The target is ApaG from a Gammaproteobacteria bacterium, annotated as a Co2+/Mg2+ efflux protein; the chain used here may be only one domain of it. The binder is a nanobody, a single antibody domain that reaches its target mainly through three loops, CDR1, CDR2 and CDR3. Residues are numbered sequentially along each chain shown, not by an antibody scheme.

Target sequence: MEASEFIKIDVTTSYIREQSDPVCGRYVFSYSIKIRNDGDERVRLLRRYWHIRDEIGKIQEVNGDGVVGQKPVILPKQTFEYTSAAIISTETGTMRGNYEMEYLSGEKFIAPVDPFLLAIPHVTH

Starting binder sequence: EVQLVESGGGLVQAGGSLRLSCVASGIDVSLSPLAWYRQPPGNERDWVATIVMKWPYYADSVKGRFTVSRDNAKNTLYLQMNSLEPEDTATYYCWDDKNKIWGQGTLVTVSS

Backbone model:
Amino acid sequence: MEASEFIKIDVTTSYIREQSDPVCGRYVFSYSIKIRNDGDERVRLLRRYWHIRDEIGKIQEVNGDGVVGQKPVILPKQTFEYTSAAIISTETGTMRGNYEMEYLSGEKFIAPVDPFLLAIPHVTH
Amino acid sequence: EVQLVESGGGLVQAGGSLRLSCVASGIDVSLSPLAWYRQPPGNERDWVATIVMKWPYYADSVKGRFTVSRDNAKNTLYLQMNSLEPEDTATYYCWDDKNKIWGQGTLVTVSS
Repeated sequence: MEASEFIKIDVTTSYIREQSDPVCGRYVFSYSIKIRNDGDERVRLLRRYWHIRDEIGKIQEVNGDGVVGQKPVILPKQTFEYTSAAIISTETGTMRGNYEMEYLSGEKFIAPVDPFLLAIPHVTH
Repeated sequence: EVQLVESGGGLVQAGGSLRLSCVASGIDVSLSPLAWYRQPPGNERDWVATIVMKWPYYADSVKGRFTVSRDNAKNTLYLQMNSLEPEDTATYYCWDDKNKIWGQGTLVTVSS
């Protein structure tokens, strides 16, 4: 638990219009994740978990090894960044989850990802 | 009913090129993160490349030499391999992480 306080996670999302098909109820979003290690020890990202909820209550869960094929090692003060995608059936939804991390010792911990919004840019400016 | 079928492997001289194909059925390759792995003779399976939508990712050992791409109309994932080295000799596999499905593999042999 204390270890997760040193893992800072920032998320940026975008709607991907060219990959979406609203007529068929397909809304594609990118999410770019920056993972910064503010601790004193290296960590390795082992697994990911996502809970994705659309606005009508449909749930998708993702469990997978690594991210984008990688199990990156993140050194103290280093940031690792990647981009992936989520597909939902409505114009908005939420995503939350966590990463399972490992110290060099083999000790594991969970770094939570706070809920973030997936929404198309309908918003009046 | 998800299936991944690789092809395009063969014997090639060092410095040569090959293009591998992975034809998918039961999934839409445009929406799925798909990956290439390889298993050198007598060794463990190593990650090579992943494509998520339009975003490719590569292992350091192949950056600049290999290109992953897809053709949505043919539901096919490609791996263009250039400047091949004997160390690239392996069975190459297509992987769907969402469904946890491997293809059967295609053998690439790079002769010196």

The site on ApaG is built largely from strands, which supply V28, S30, R48, N63, G64, Y82, T83, S84, A85 and I87. A helix adds E18 and Q19, and loops add I16, R26, V68, G69 and Q70. It is a mixed surface: small polar and nonpolar side chains in the middle, with an acid at E18 and bases at R26 and R48.

On the starting binder, CDR2 did most of the work. W55 lay against target S30 and T83, Y57 packed against V68 and hydrogen-bonded to the backbone of T83, T50 also held V68, and K54 formed a salt bridge with E18. In CDR1, L31 covered R26 and I87. In CDR3, D97 paired with R48, and K100 hydrogen-bonded to the backbone of N63. Both the structures and the binding outcomes below come from computation, by modelling each complex and scoring its interface, and nothing was measured.

The first trial joined a CDR1 replacement to a CDR2 one. For variant D28->R/K54->R, predicted target affinity was higher than the starting design's. R54 kept the salt bridge to target E18, while R28 placed a positive charge near target R26, which would not be expected to help by itself. The two replacements were never separated, so neither can be credited. Together they became the working design.

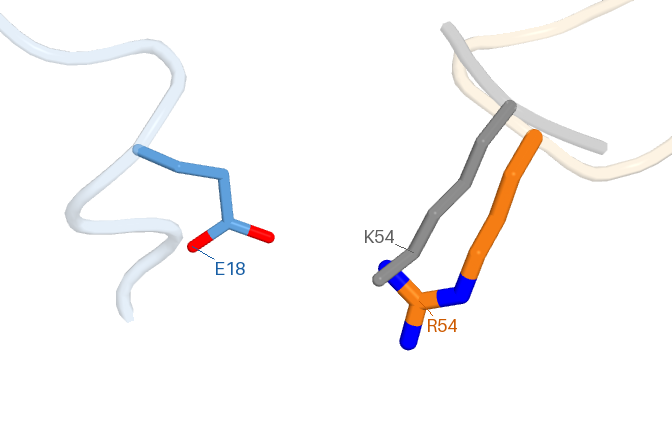
K54->R beside target residue E18, with the old side chain in gray, the new one in orange and the target's residues in blue. The close-ups each come from a single predicted structure, whose polar contacts are dashed; the text counts only contacts that most of the models share.

The next trial returned to position 54 in CDR2. In terms of binding the target, R54->Y presumably made the binder on par with the working design. The arginine's salt bridge with target E18 was gone, and the tyrosine hydrogen-bonded to neighboring Q19 instead. One polar contact may have made up for the other. The working design kept R54.

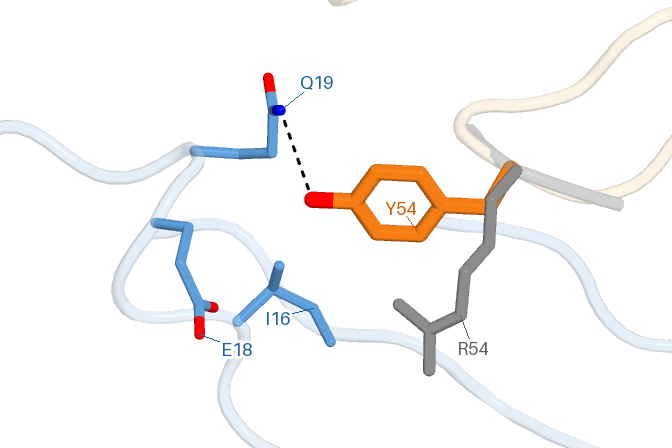
R54->Y near target residues I16, E18 and Q19.

Position 33 lies in CDR1, where the proline had no steady contact with the target. Judged against the working design, P33->Q was predicted to confer improved binding. The glutamine came lightly within reach of target R48, V68, G69 and S84. A polar side chain plausibly suits this partly polar patch better than proline, though such slight contacts explain only so much. Q33 was carried forward.

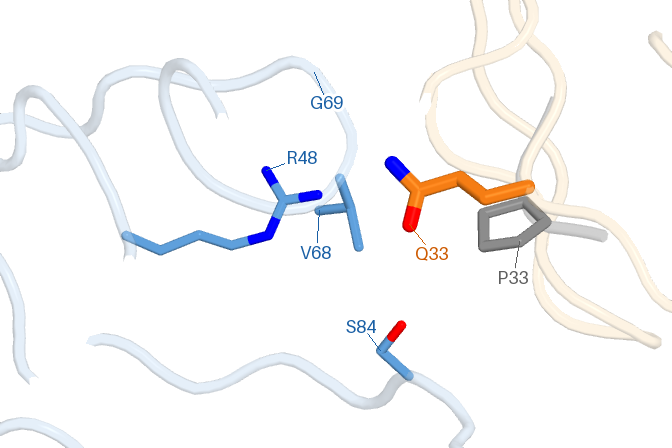
P33->Q near target residues R48, V68, G69 and S84.

Attention then moved to the large aromatic residue of CDR2. With W55->F in the binder, it was likely a poorer binder than the working design. The tryptophan had covered both S30 and T83 of the target; the phenylalanine still packed against T83 but lost S30. The smaller ring probably covers less of the surface. W55 stayed.

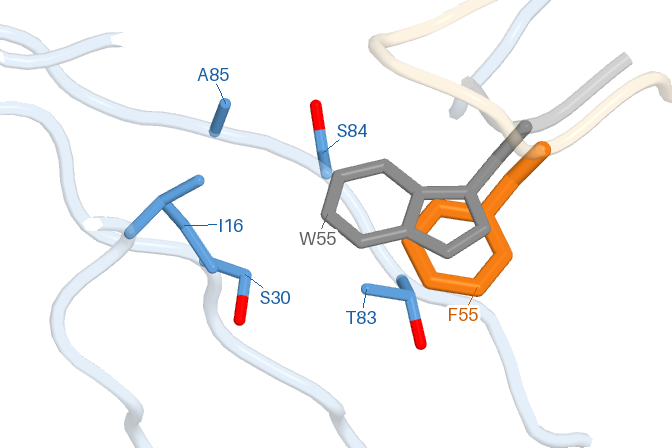
W55->F near target residues I16, S30, T83, S84 and A85.

In CDR1, L31 sat against target R26 and I87. The effect of L31->E on binding was predicted to be negative. That is surprising on paper, since the glutamate kept both contacts and added a salt bridge with R26, and binder R28 no longer crowded that same arginine. The contacts do not account for the loss, a reminder that an added salt bridge need not mean stronger predicted binding. L31 was retained.

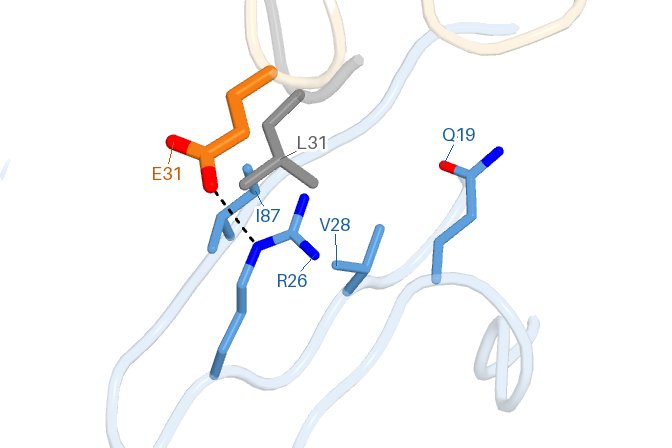
L31->E near target residues Q19, R26, V28 and I87.

Y57, near the end of CDR2, packed against target V68 and hydrogen-bonded to the backbone of T83. For variant Y57->N, predicted target affinity was far lower than the working design's. The model could not place the variant reliably at the site, so no new contacts can be described. Asparagine is polar but much smaller and has no aromatic ring, which may be why it could not stand in for tyrosine. Y57 remained.

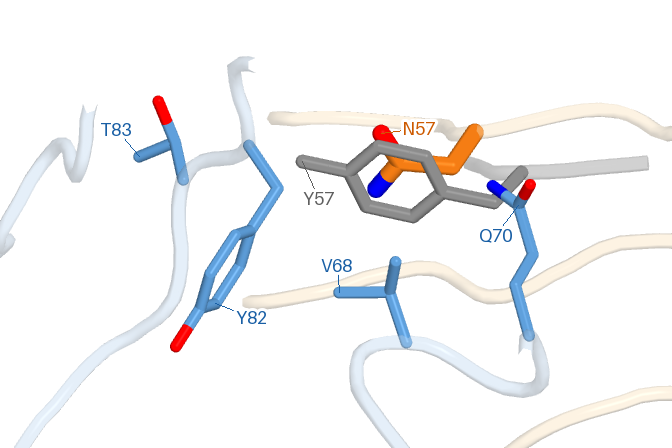
Y57->N near target residues V68, Q70, Y82 and T83.

The following trial put leucine at position 57 and also at position 98, a CDR3 lysine without steady target contact. In terms of binding the target, Y57->L/K98->L presumably made the binder far inferior to the working design. Again the modelled placement was unreliable. Leucine is greasy enough to lie near V68 but cannot hydrogen-bond through its side chain, a possible reason for the drop, although the change at K98 may have contributed. Neither replacement was kept.

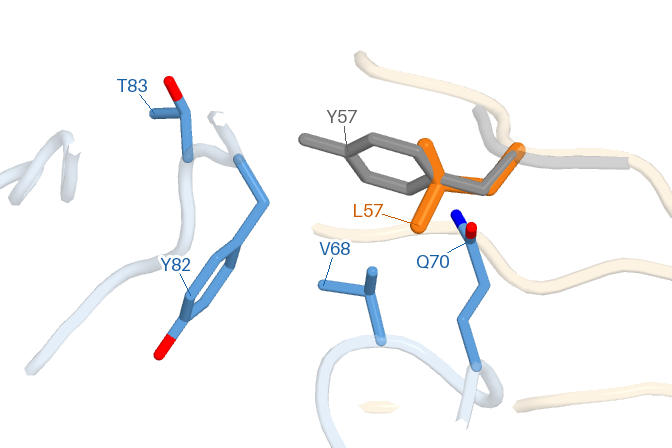
Y57->L, laid onto the earlier design's pose, near target residues V68, Q70, Y82 and T83.

Next came alanine at the same CDR2 position, on its own. Judged against the working design, Y57->A was predicted to confer severely diminished binding. Alanine removes nearly all of the side chain that had met V68 and T83, and the model gave no dependable arrangement in its place. The likely cause is the loss of both the ring and the hydroxyl group. The tyrosine stayed.

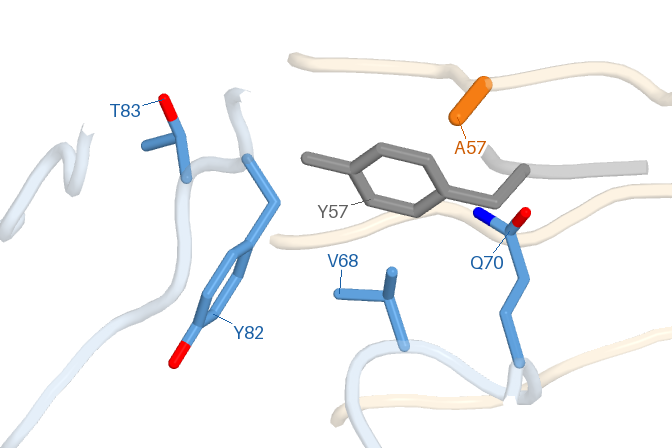
Y57->A near target residues V68, Q70, Y82 and T83.

Glycine takes the truncation one step further. With Y57->G in the binder, it was likely a far poorer binder than the working design. No trustworthy pose emerged here either. Glycine has no side chain to offer V68 or T83, and it may also loosen the loop, though the model does not show that directly. Y57 was left in place.

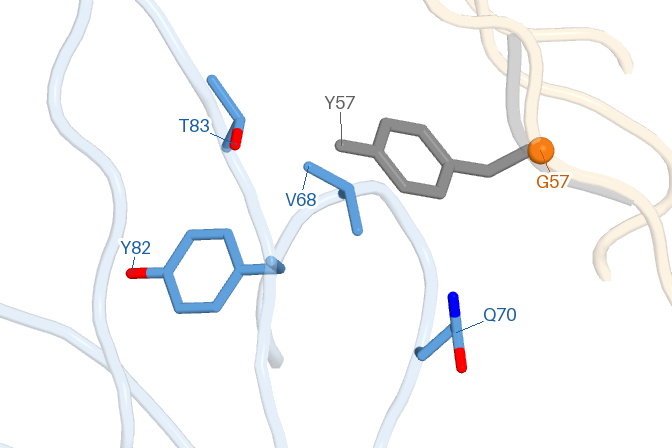
Y57->G, laid onto the earlier design's pose, near target residues V68, Q70, Y82 and T83.

P56 sits in CDR2 between W55 and Y57, yet had no steady contact with the target itself. The effect of P56->L on binding was predicted to be positive. The leucine made no steady contact either, so the interface does not explain the gain. An indirect influence on the loop is possible but unproven. L56 joined the working design, in which L31 was now modelled against target Q19 and R26.

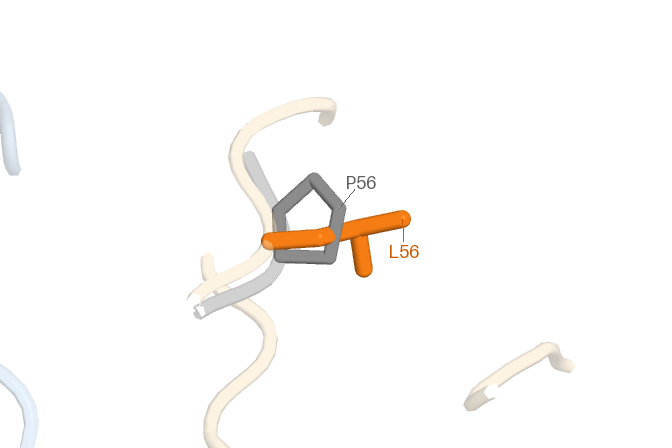
P56->L in CDR2, with no target residue close enough to be drawn.

S30, in CDR1, only grazed target Q19. For variant S30->Y, predicted target affinity was similar to the working design's. The much larger tyrosine touched Q19 and R26, but just as lightly. Size alone seems to have gained little where the side chain did not settle against the target. S30 was kept.

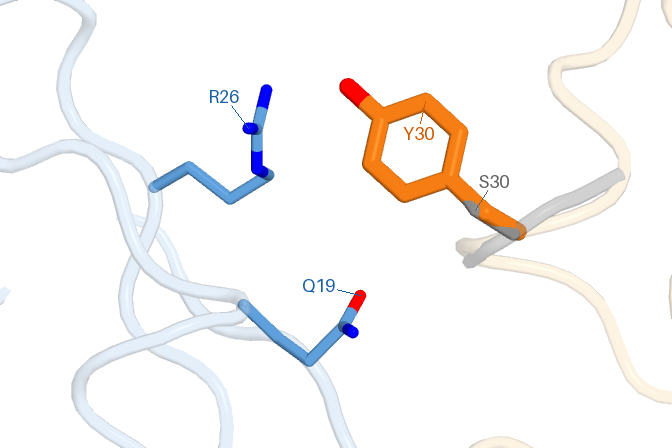
S30->Y near target residues Q19 and R26.

Two subtle changes came together next, one in CDR1 and one in CDR2. In terms of binding the target, L31->I/V52->I presumably made the binder inferior to the working design. I31 held Q19 but exchanged R26 for I87, while I52 kept S84 and added A85. Nearby, binder M53 gave up A85 and picked up I16. Contacts were reshuffled more than lost, so the reason stays unclear, as does each replacement's share. L31 and V52 remained.

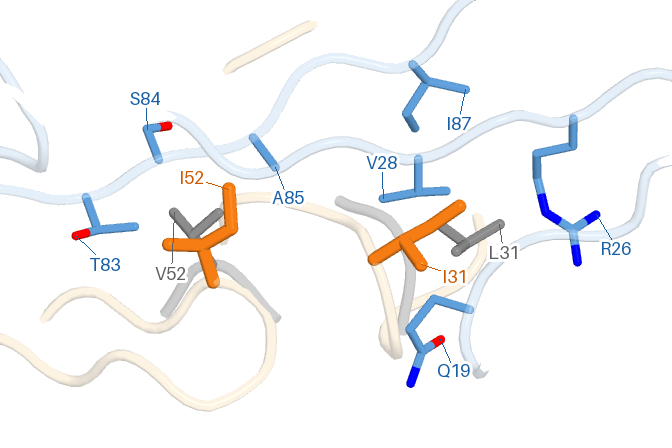
L31->I/V52->I near target residues Q19, R26, V28, T83, S84, A85 and I87.

The next pair spanned CDR1 and CDR3. Judged against the working design, L31->T/K100->I was predicted to confer diminished binding. T31 packed against Q19 and V28 and hydrogen-bonded to R26, and several neighbors shifted their contacts. K100 had lain near the like-charged R48 while hydrogen-bonding to the backbone of N63; I100 only brushed N63. Isoleucine's side chain cannot form that hydrogen bond, which may be part of the cost, but the two changes were not separated. Both original residues stayed.

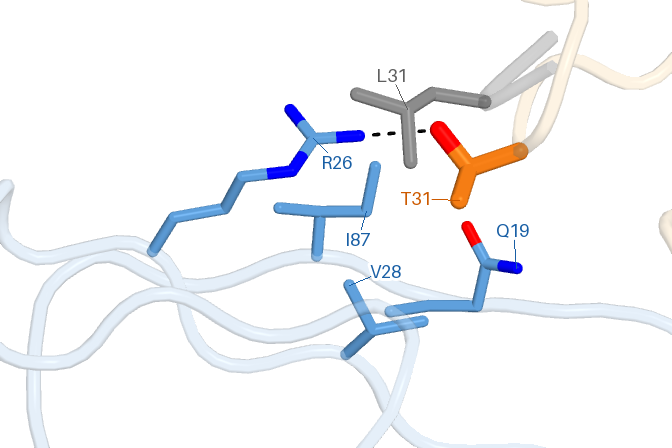
L31->T near target residues Q19, R26, V28 and I87.

Position 57 came up again, this time alongside T50, which packed against target V68 and hydrogen-bonded to its backbone. With T50->A/Y57->R in the binder, it was likely a far poorer binder than the working design. The variant had no reliable pose. Alanine cannot make T50's side-chain hydrogen bond, and arginine brings charge in place of an aromatic ring, so either change could have hurt. T50 and Y57 were kept.

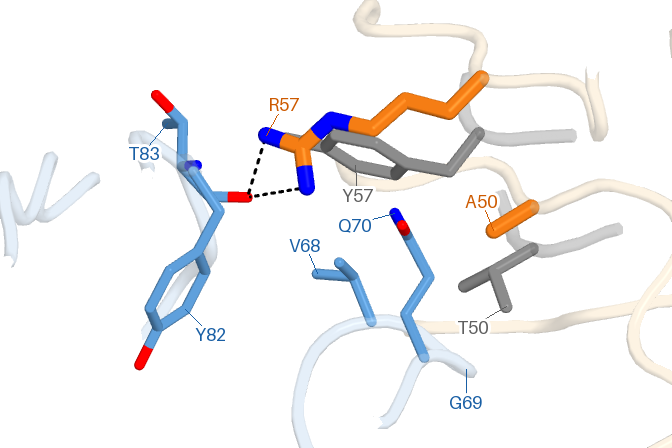
T50->A/Y57->R near target residues V68, G69, Q70, Y82 and T83.

Serine keeps a hydroxyl group at position 57 but drops the ring. The effect of Y57->S on binding was predicted to be strongly negative. The contacts with target V68 and T83 disappeared, leaving only a glancing touch on Q70. A hydroxyl on so short a side chain was apparently no substitute for tyrosine. Y57 held its place.

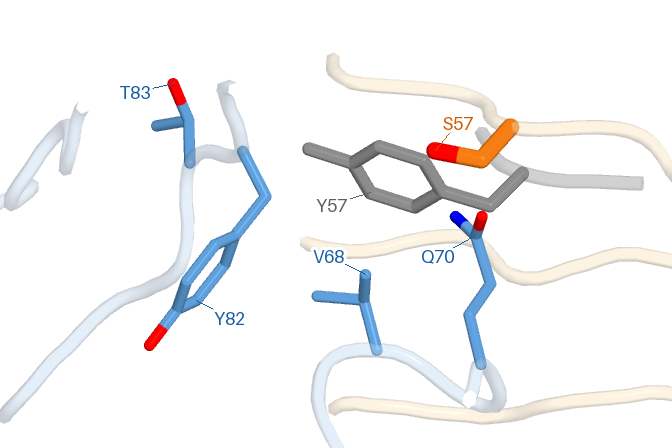
Y57->S near target residues V68, Q70, Y82 and T83.

Two neighbors in CDR2 then changed together. For variant M53->V/W55->I, predicted target affinity was far lower than the working design's. V53 kept Q19 but lost A85, which binder V52 partly took over, and I55 kept T83 but lost S30. Both new side chains are smaller, so reduced coverage is a fair guess, with the shares unresolved. M53 and W55 stayed.

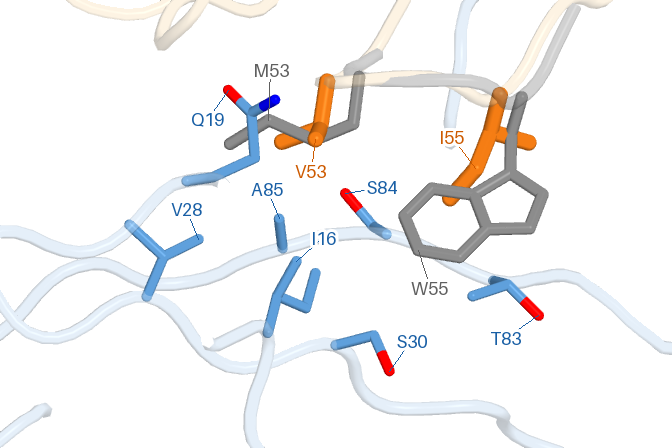
M53->V/W55->I near target residues I16, Q19, V28, S30, T83, S84 and A85.

Another trial paired CDR1 with CDR3. In terms of binding the target, L31->Y/D97->S presumably made the binder far inferior to the working design. Y31 kept R26 but lost Q19, and S97 made no steady contact where D97 had formed a salt bridge with R48. Serine carries no charge to offer that arginine, a plausible source of much of the loss, though L31->Y may share it. The working design was unchanged.

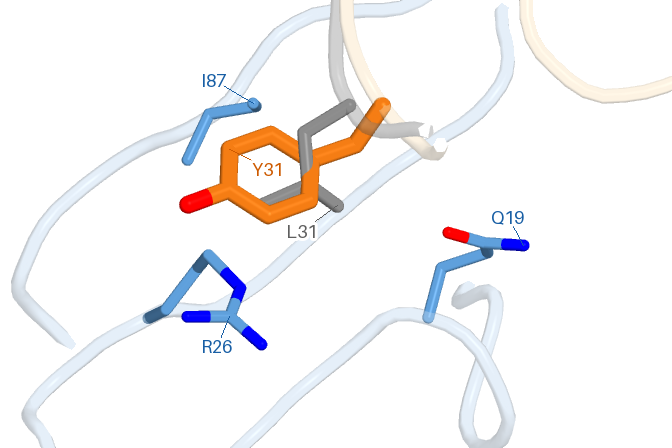
L31->Y near target residues Q19, R26 and I87.

The overall best was therefore the working design carrying D28->R, K54->R, P33->Q and P56->L, predicted to bind far better than the starting binder.

Best binder sequence: EVQLVESGGGLVQAGGSLRLSCVASGIRVSLSQLAWYRQPPGNERDWVATIVMRWLYYADSVKGRFTVSRDNAKNTLYLQMNSLEPEDTATYYCWDDKNKIWGQGTLVTVSS

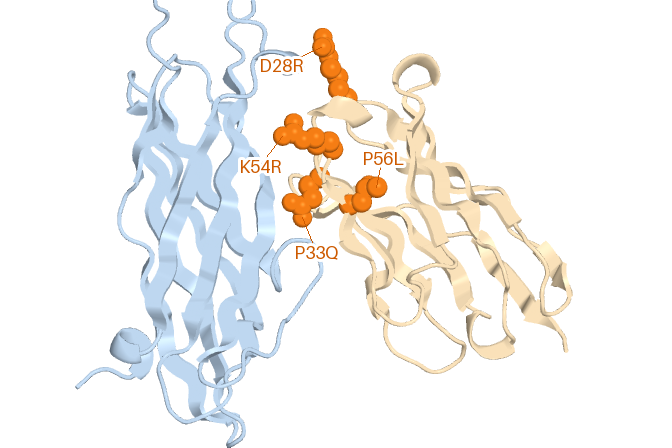
The whole complex, with the target in pale blue, the binder in pale orange and the side chains that differ from the start as orange spheres.

In its confidently modelled interface, Q33 hydrogen-bonded to target S84, and the main CDR2 and CDR3 contacts were intact.

What the predictions favor at this site is, above all, tyrosine at 57, to cover V68 and hydrogen-bond to the backbone of T83. Asparagine, alanine, glycine and serine each fell far short alone, as did leucine and arginine in pairs. Next comes a broad aromatic side chain at 55 to span S30 and T83: tryptophan outdid phenylalanine directly, and isoleucine appeared only in a poor pair. Leucine suits 31, where glutamate did worse alone and isoleucine, threonine and tyrosine did worse in company.

Charge and polarity matter around this core. An acid at 97 facing R48 and a lysine at 100 reaching the backbone of N63 both look worth keeping, though each was changed only alongside position 31. T50, likewise, was tested only together with Y57. At 54, arginine facing E18 and tyrosine facing Q19 were predicted to serve about equally well. A polar glutamine is favored at 33, and leucine at 56 for reasons the contacts do not reveal. The predictions advise against shrinking the aromatic residues of CDR2, and against trusting a new salt bridge or a bulkier side chain to help by itself.